Q: How does a small protein hold a surface where positively charged arginines and lysines mingle with greasy tryptophans and valines? That is the problem an 88-residue minibinder faces on a DUF4291 domain-containing protein from Gammaproteobacteria.

The target is: MFSYKNNSIKANYTDESIRVYQAYSHSIADSAIKAGTFVSPPFSMTRMTWIKPSFLWMMYRSGWAKKDVGQQRILAVDLTHDGFKEIIQQGTISHFDSKSFDSQKEWKEKVQRSDVVIQWDPERDIFLNKLEQRTIQIGLRNKAVEDYVNHWIFNITDITELANEIHVQMKNNNLDMAKSLLPEERIYLG

The starting binder is: MLKELFKEIADILYDMADIDEDYFLESFKLIGMIDNLMEGGFDKEAIKKFLKKLEKFIKEIKKESTDKEVRELLKFLEKAFKELKKSV

Backbone model:
């Protein structure tokens, strides 16, 4: 079982890779699909890069790819298992935990110098309502973004049409069909 | 409704955290406070504490940031903050 601070990570994964999601503009998405990775420009190497293995969390954040011009495309980014392990190993949690840190000052200094930040958010159901389970959101910056775009990306797939199809099925009250289209996410073993 | 205002504010804070290295920690802290308020039935003292912290955050951003995307989000955050104050 692959976890961080006693929370299980759920994802869609194969023997070769683990899938995470990002939402971007058409220009960033087109560039990334063409190159097989993110290329700057138009991708920003200086902004925080957030990746998340929960498809429904991505739908919550992006409004099914309809929220705004910066989130019109949904990319499924498949990472090497070694790359994902490296990400988690260097991660610092985004809130103070007295069991992990001696003081708030120590924690804040650690998170400020970390290239990887770990945030736990409520998971979402297909109606985007909160679940009790937590899902991981991972922030990358500096060297972690460089390694991400240059070494850790295995494949990028545009899944905007899938997201739109699921959303249409939900709007038409075709719940069974919508559920059948969801990516299968299970506890990540590594 | 009060619940919808808090959801709107949380959404703006997630957007803030997505784009800016300087503001993601405080944004996540405020989001956590919203989660607690919604689970706890919107306790009046907890709302007061949240409003104080959100106002301080807004003032810091207004003073410090010149980033166009951050300032656009700030406009939405200020509008939602004012509406929340009227509702409580």
């Amino acid at each position: 079982m692959f976890s961080y601070k006693n929370n299980s990570i759920k994802a869609n994964y194969t023997d070769e890779s683990i899938r995470v999601y990002q939402a971007y503009s058409h220009s960033i998405a087109d560039s990334a699909i063409k190159a097989g990775t993110f290329v700057s420009p138009p991708f920003s190497m200086t902004r925080m890069t957030w990746i998340k293995p929960s498809f429904l969390w991505m739908m919550y954040r992006s409004g099914w790819a309809k929220k705004d011009v910066g989130q019109q495309r949904i990319l499924a980014v498949d990472l090497t298992h070694d790359g994902f392990k490296e990400i988690i190993q260097q991660g610092t949690i985004s809130h103070f935990d007295s069991k992990s840190f001696d003081s708030q000052k120590e924690w804040k200094e650690k998170v400020q110098r970390s290239d990887v930040v770990i945030q736990w958010d409520p998971e979402r159901d297909i109606f985007l309502n909160k679940l009790e389970q937590r899902t991981i959101q991972i922030g990358l910056r500096n060297k972690a973004v460089e390694d991400y775009v240059n070494h850790w990306i295995f494949n990028i797939t545009d899944i905007t049409e899938l997201a739109n199809e699921i959303h249409v099925q939900m709007k038409n009250n075709n719940l069974d069909m919508a559920k059948s289209l969801l990516p299968e996410e299970r506890i990540y073993l590594g | 409704m009060l619940k919808e205002l808090f959801k709107e504010i949380a959404d703006i804070l997630y957007d803030m955290a997505d784009i800016d290295e300087d503001y993601f920690l405080e944004s996540f802290k405020l989001i956590g406070m919203i989660d607690n308020l919604m689970e706890g039935g919107f306790d009046k003292e907890a709302i007061k504490k949240f409003l104080k912290k959100l106002e301080k955050f807004i003032k810091e951003i207004k003073k410090e940031s010149t980033d166009k995307e951050v300032r656009e989000l700030l406009k939405f955050l200020e509008k939602a903050f004012k509406e929340l104050k009227k509702s409580v």

A: Every structure and binding effect here is a computed prediction, not a measurement. Each mutant is built on, and compared with, the best design so far: the incumbent.

Q: Does the D18G, E69F mutant weaken or strengthen association?

A: It is predicted to weaken it. The binder's Asp18 in helix 1 and Glu69 in helix 4 give up salt bridges to target Arg61 and Arg47, respectively. In a different pose, Gly18's backbone hydrogen-bonds to target Trp50, and Phe69 lies against target Tyr60, Arg61 and Lys67, apparently without compensating.

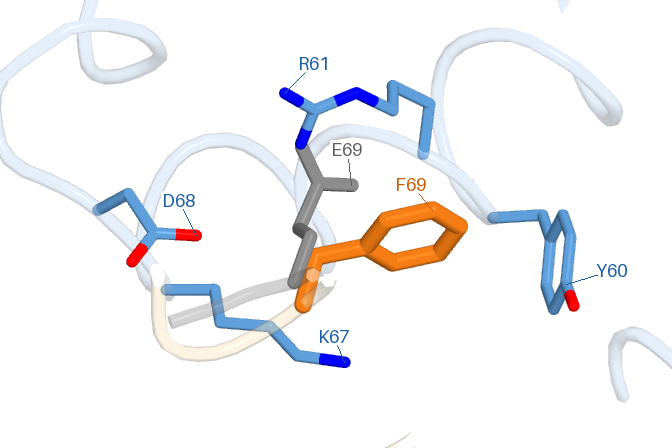
E69F near target Tyr60, Arg61 and Lys67, with the old binder laid onto the new pose (old side chain gray, new orange, target blue). Here and below, any dashes link polar atoms that lie close in one sampled model; the text goes by what most predictions agree on, which may be fewer bonds.

Q: Would Y14E with E69Y make the binder better?

A: Probably not; it looks far worse, with no reliable predicted placement. Binder Tyr14 normally nestles against target Trp57 and Arg61 and hydrogen-bonds to Asp121. Glutamate cannot supply that ring's packing, though Glu69's charge disappears too.

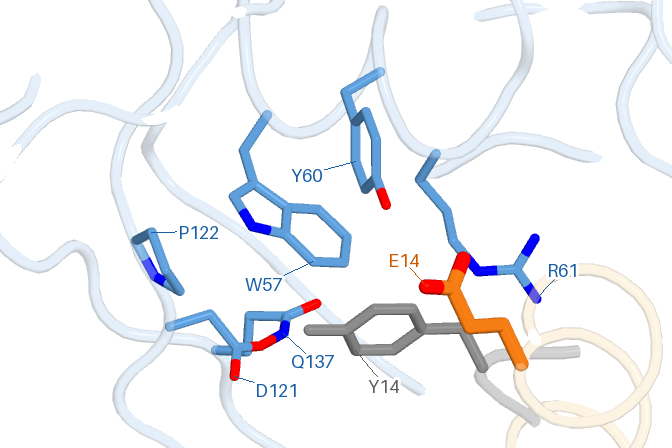
Y14E beside target Trp57, Arg61 and Asp121.

Q: Quick check on D18N with M38F: gain, loss, or wash?

A: A large predicted loss, leaving the pose uncertain. Asparagine resembles binder Asp18 but lacks its charge for target Arg61. Met38, in helix 2, only grazes target Lys130, yet its replacement could also contribute.

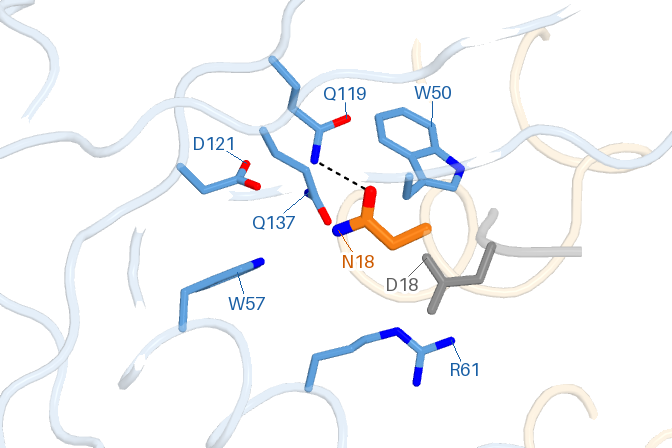
D18N near target Trp50 and Arg61.

Q: With D11Y and F28K, should we expect improvement?

A: No, expect a steep decline and no dependable pose. Binder Asp11 pairs with target Arg61 and Lys67, while Phe28 rests on target Trp50 and Gln119. Removing an acid and swapping a ring for a positive charge plausibly both suit this site poorly.

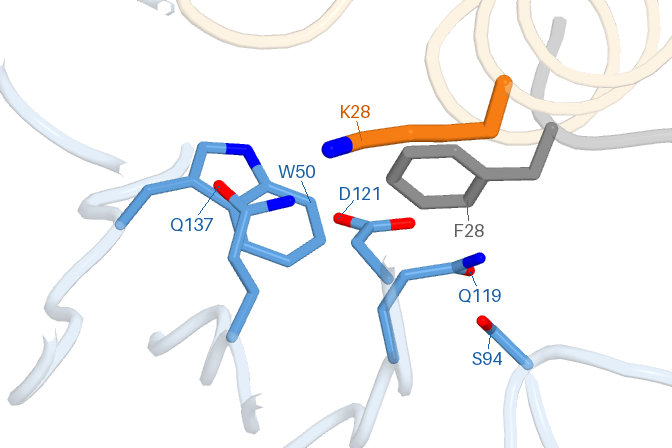
F28K near target Trp50 and Gln119.

Q: In which direction do A17S and E21K push binding?

A: Downward, in the prediction. Binder residue 17 keeps its backbone hydrogen bond to target Trp50. Loop residue Glu21 brushes target Thr46, Met48 and Arg141; lysine settles against Met48, but its charge may be unwelcome near that arginine.

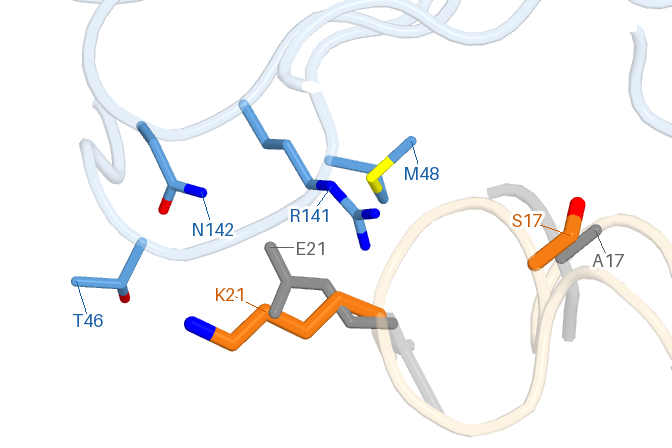
E21K and A17S with target Thr46, Met48 and Arg141.

Q: Does the D11S, D35E mutant hold on more tightly?

A: Seemingly not; its modelled grip loosens greatly, and no clear pose emerges. Serine cannot reproduce Asp11's salt bridges to target Arg61 and Lys67. Glutamate preserves the charge binder Asp35 offers target Lys130, making D11S the likelier, though unproven, cause.

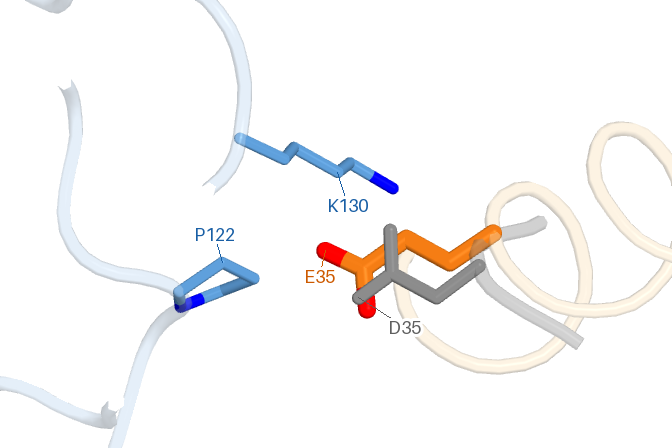
D35E beside target Pro122 and Lys130.

Q: Do A17E and F24L weaken or strengthen association?

A: They weaken it sharply in the model, with no trustworthy placement. Phe24, in binder helix 2, covers target Met48, Trp50, Val117 and Arg141. Leucine may fill that patch poorly, or glutamate may crowd Ala17's spot beside target Trp50.

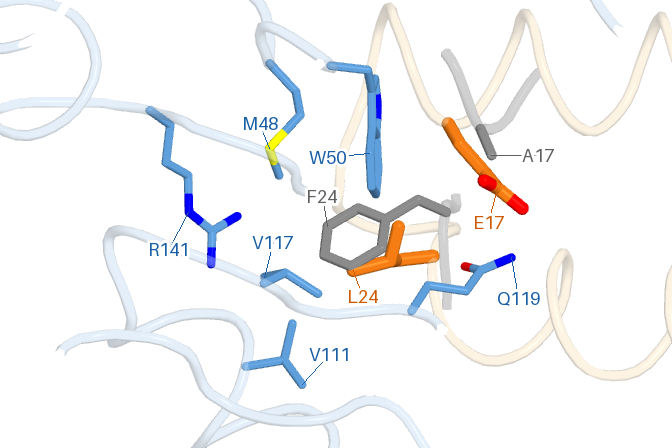
F24L and A17E with target Met48, Trp50 and Val117.

Q: Would D15A with D67G be better?

A: Probably not; the prediction is much worse and the pose unresolved. Binder Asp15 pairs with target Arg61 and Lys67, and loop residue Asp67 with target Arg47. Neither replacement can form a salt bridge.

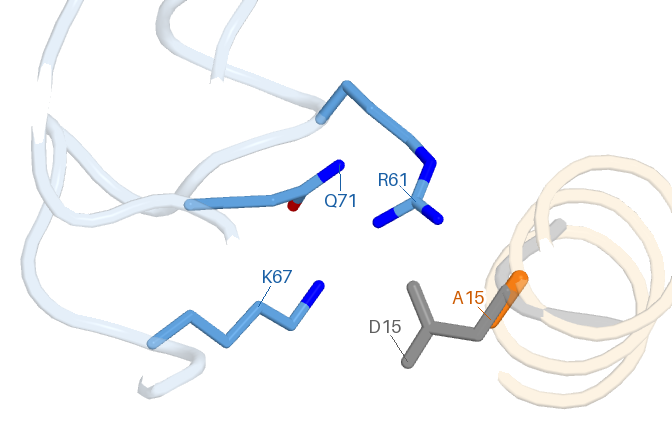
D15A near target Arg61 and Lys67.

Q: D15R with F28V: gain, loss, or wash?

A: A heavy computed loss, without a convincing pose. Arginine puts positive charge where binder Asp15 meets target Arg61 and Lys67, suggesting repulsion. Valine also lacks Phe28's broad face for target Trp50.

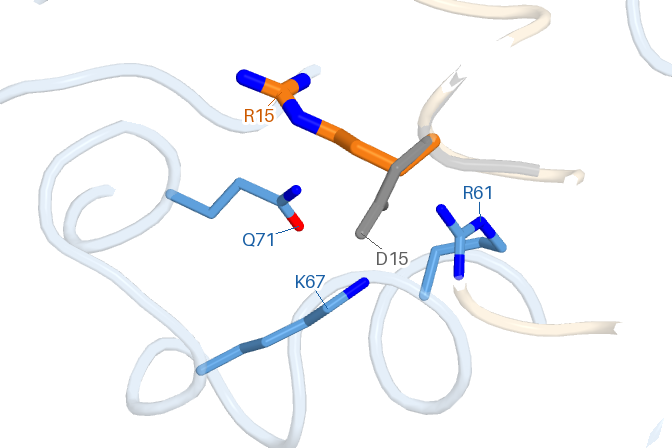
D15R, laid onto the earlier pose, near target Arg61 and Lys67.

Q: Should we expect D15W with F28L to help?

A: No, expect a large decline, with placement again uncertain. Tryptophan offers target Arg61 and Lys67 bulk instead of Asp15's negative charge. Leucine stays greasy for target Trp50 but loses Phe28's flat ring; the effects cannot be separated.

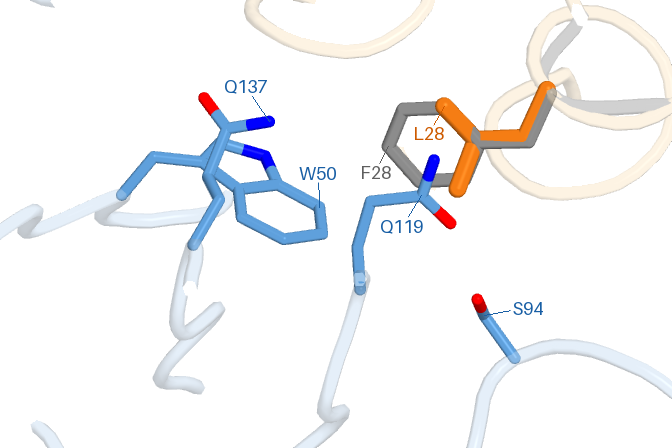
F28L, laid onto the earlier pose, near target Trp50 and Gln119.

Q: Which way do F24D and D35L push binding?

A: Far downward, by prediction, and no pose is credible. Each inverts the local chemistry: a charge replaces Phe24 against target Met48 and Val117, while a hydrocarbon replaces Asp35 opposite target Lys130.

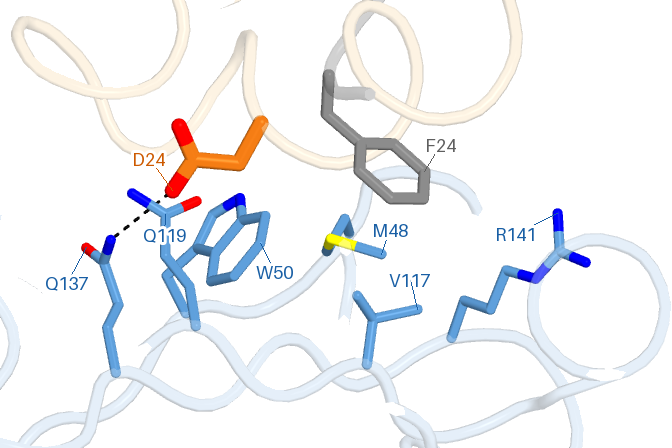
F24D among target Met48, Trp50 and Val117.

Q: Does the A10E, D18E mutant hold on more tightly?

A: Seemingly yes; predicted binding improves, and it becomes the incumbent. Binder Glu18 keeps the salt bridge to target Arg61 and adds packing and a backbone hydrogen bond with Trp50, perhaps through its extra length. Binder position 10, previously without steady contact, now skims target Tyr60 and Lys130, and Phe24 gains target Val111. The mutations share the credit.

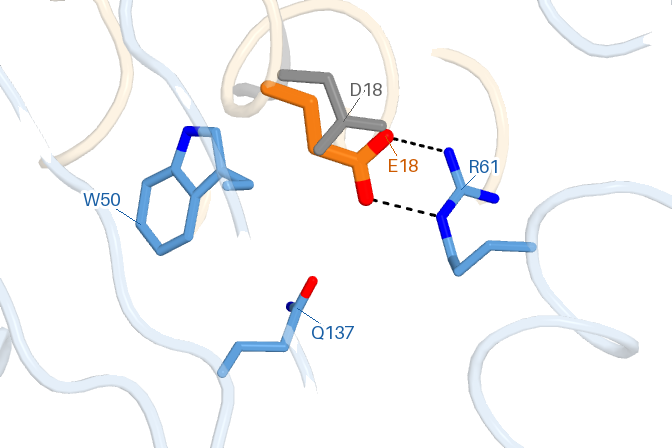
D18E beside target Trp50 and Arg61.

Q: Do A17R and I19T weaken or strengthen association?

A: They are predicted to weaken it greatly. Binder Arg17 reaches target Gln119 and pairs with Asp121, but loses the backbone bond to Trp50. Binder Tyr14 parts from Asp121, suggesting competition, and binder Leu25 leaves target Ser94. Thr19, like isoleucine, scarcely meets target Arg47.

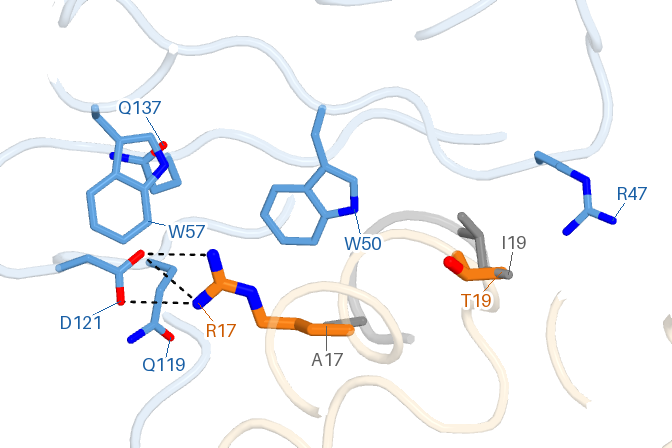
A17R and I19T with target Arg47, Gln119 and Asp121.

Q: Would F24R with D67Q improve the binder?

A: Probably not; it models far worse, with no settled placement. Arginine brings charge to Phe24's largely greasy patch of target Met48, Val111 and Val117, beside positive Arg141. Glutamine also forfeits Asp67's salt bridge to target Arg47.

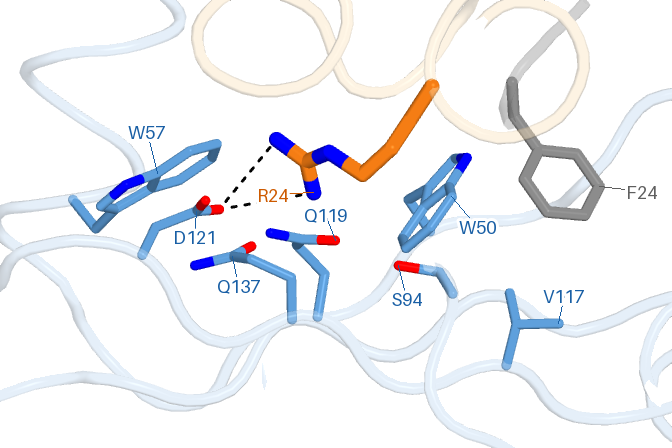
F24R with target Trp50, Val117 and Gln119.

Q: D15S with E21Q: gain, loss, or wash?

A: A predicted loss. Binder Ser15 hydrogen-bonds to target Arg61 in place of salt bridges to Arg61 and Lys67. Binder Gln21 touches target Met48 and Arg141 and bonds to Thr46's backbone, but surrenders the incumbent's charge pairing with Arg141. Glu18's backbone bond to target Trp50 and Phe24's contact with target Val111 also go. Neutral substitutes seem insufficient.

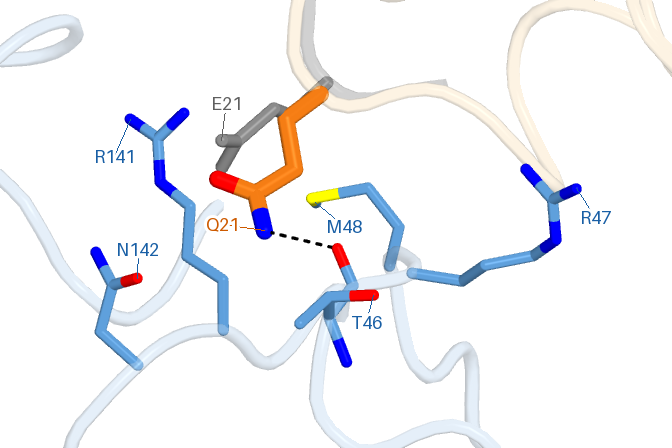
E21Q near target Thr46, Met48 and Arg141.

Q: If we introduce I19Q and M38E, should we expect improvement?

A: Yes, improvement is expected, and this becomes the incumbent. Binder Gln19 hydrogen-bonds to target Arg47, which isoleucine only grazes. Glu38 pairs with target Lys130 where methionine has no steady contact, and binder Glu10 gains a salt bridge to target Arg124. Together these apparently outweigh losing Asp67's bridge to target Arg47 and the backbone bonds from Ala17 and Glu18 to target Trp50.

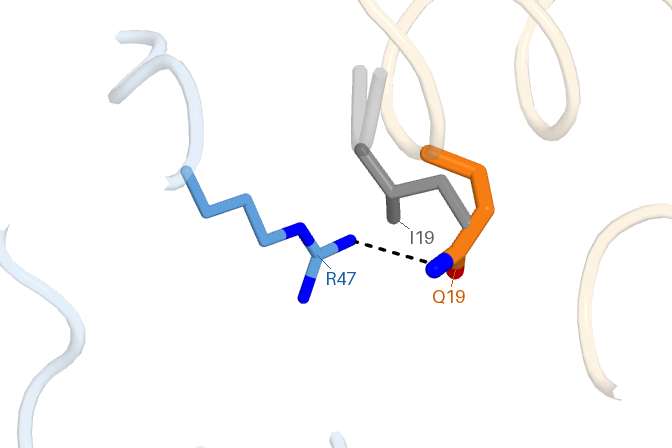
I19Q beside target Arg47.

Q: Does the Y14F, I31K mutant grip more tightly?

A: Seemingly not; its predicted grip loosens greatly. Binder Phe14 still contacts target Trp57 and Arg61 but has no hydroxyl for Asp121. That acid instead pairs with binder Lys31, at a previously unengaged helix 2 position. Binder Glu10 trades target Arg124 for Tyr60, and binder Asp15 nears the like-charged target Asp68. Either mutation could drive the decline.

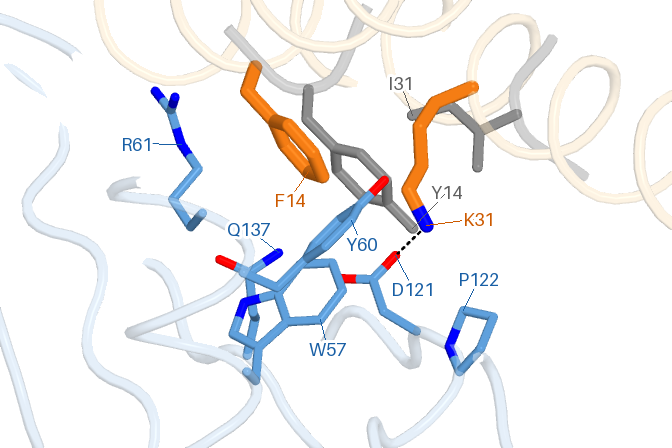
Y14F and I31K with target Trp57, Arg61 and Asp121.

Q: Which design is best overall?

A: The one carrying A10E, D18E, I19Q and M38E, predicted to be far better than the start, with a confidently modelled interface.

Its sequence is: MLKELFKEIEDILYDMAEQDEDYFLESFKLIGMIDNLEEGGFDKEAIKKFLKKLEKFIKEIKKESTDKEVRELLKFLEKAFKELKKSV

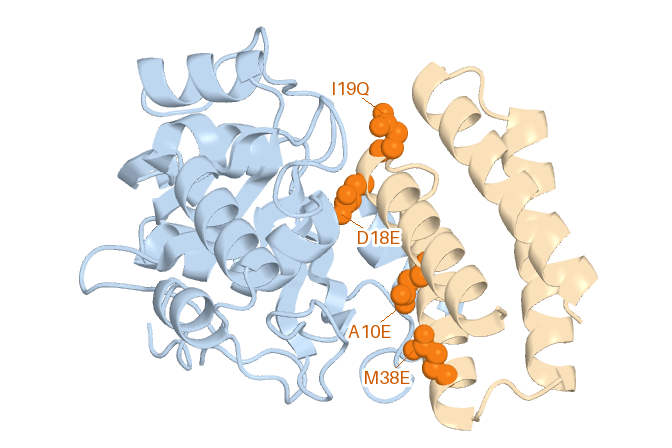
The final complex, with the target pale blue, the binder pale orange and the changed side chains as orange spheres.

Q: What does this target want from a binder?

A: The predictions favor acids surrounding aromatic and greasy contacts. On binder helix 1, Asp11, Asp15 and Glu18 serve the target's Arg61 and Lys67 patch, Glu10 reaches target Arg124 and Lys130, and polar Gln19 meets target Arg47. Binder Glu21 pairs with target Arg141, and binder Asp35 and Glu38 with target Lys130, Asp35 also reaching Arg134.

For packing, they favor binder Tyr14 against target Trp57 and bonded to Asp121, Phe24 on target Met48, Val111 and Val117, Leu25 on target Trp107, and Phe28 on target Trp50.

They disfavor removing those acids, replacing those rings, or adding positive side chains, even ones that pair with target Asp121. Because the mutations come in pairs, each single-position preference remains an inference.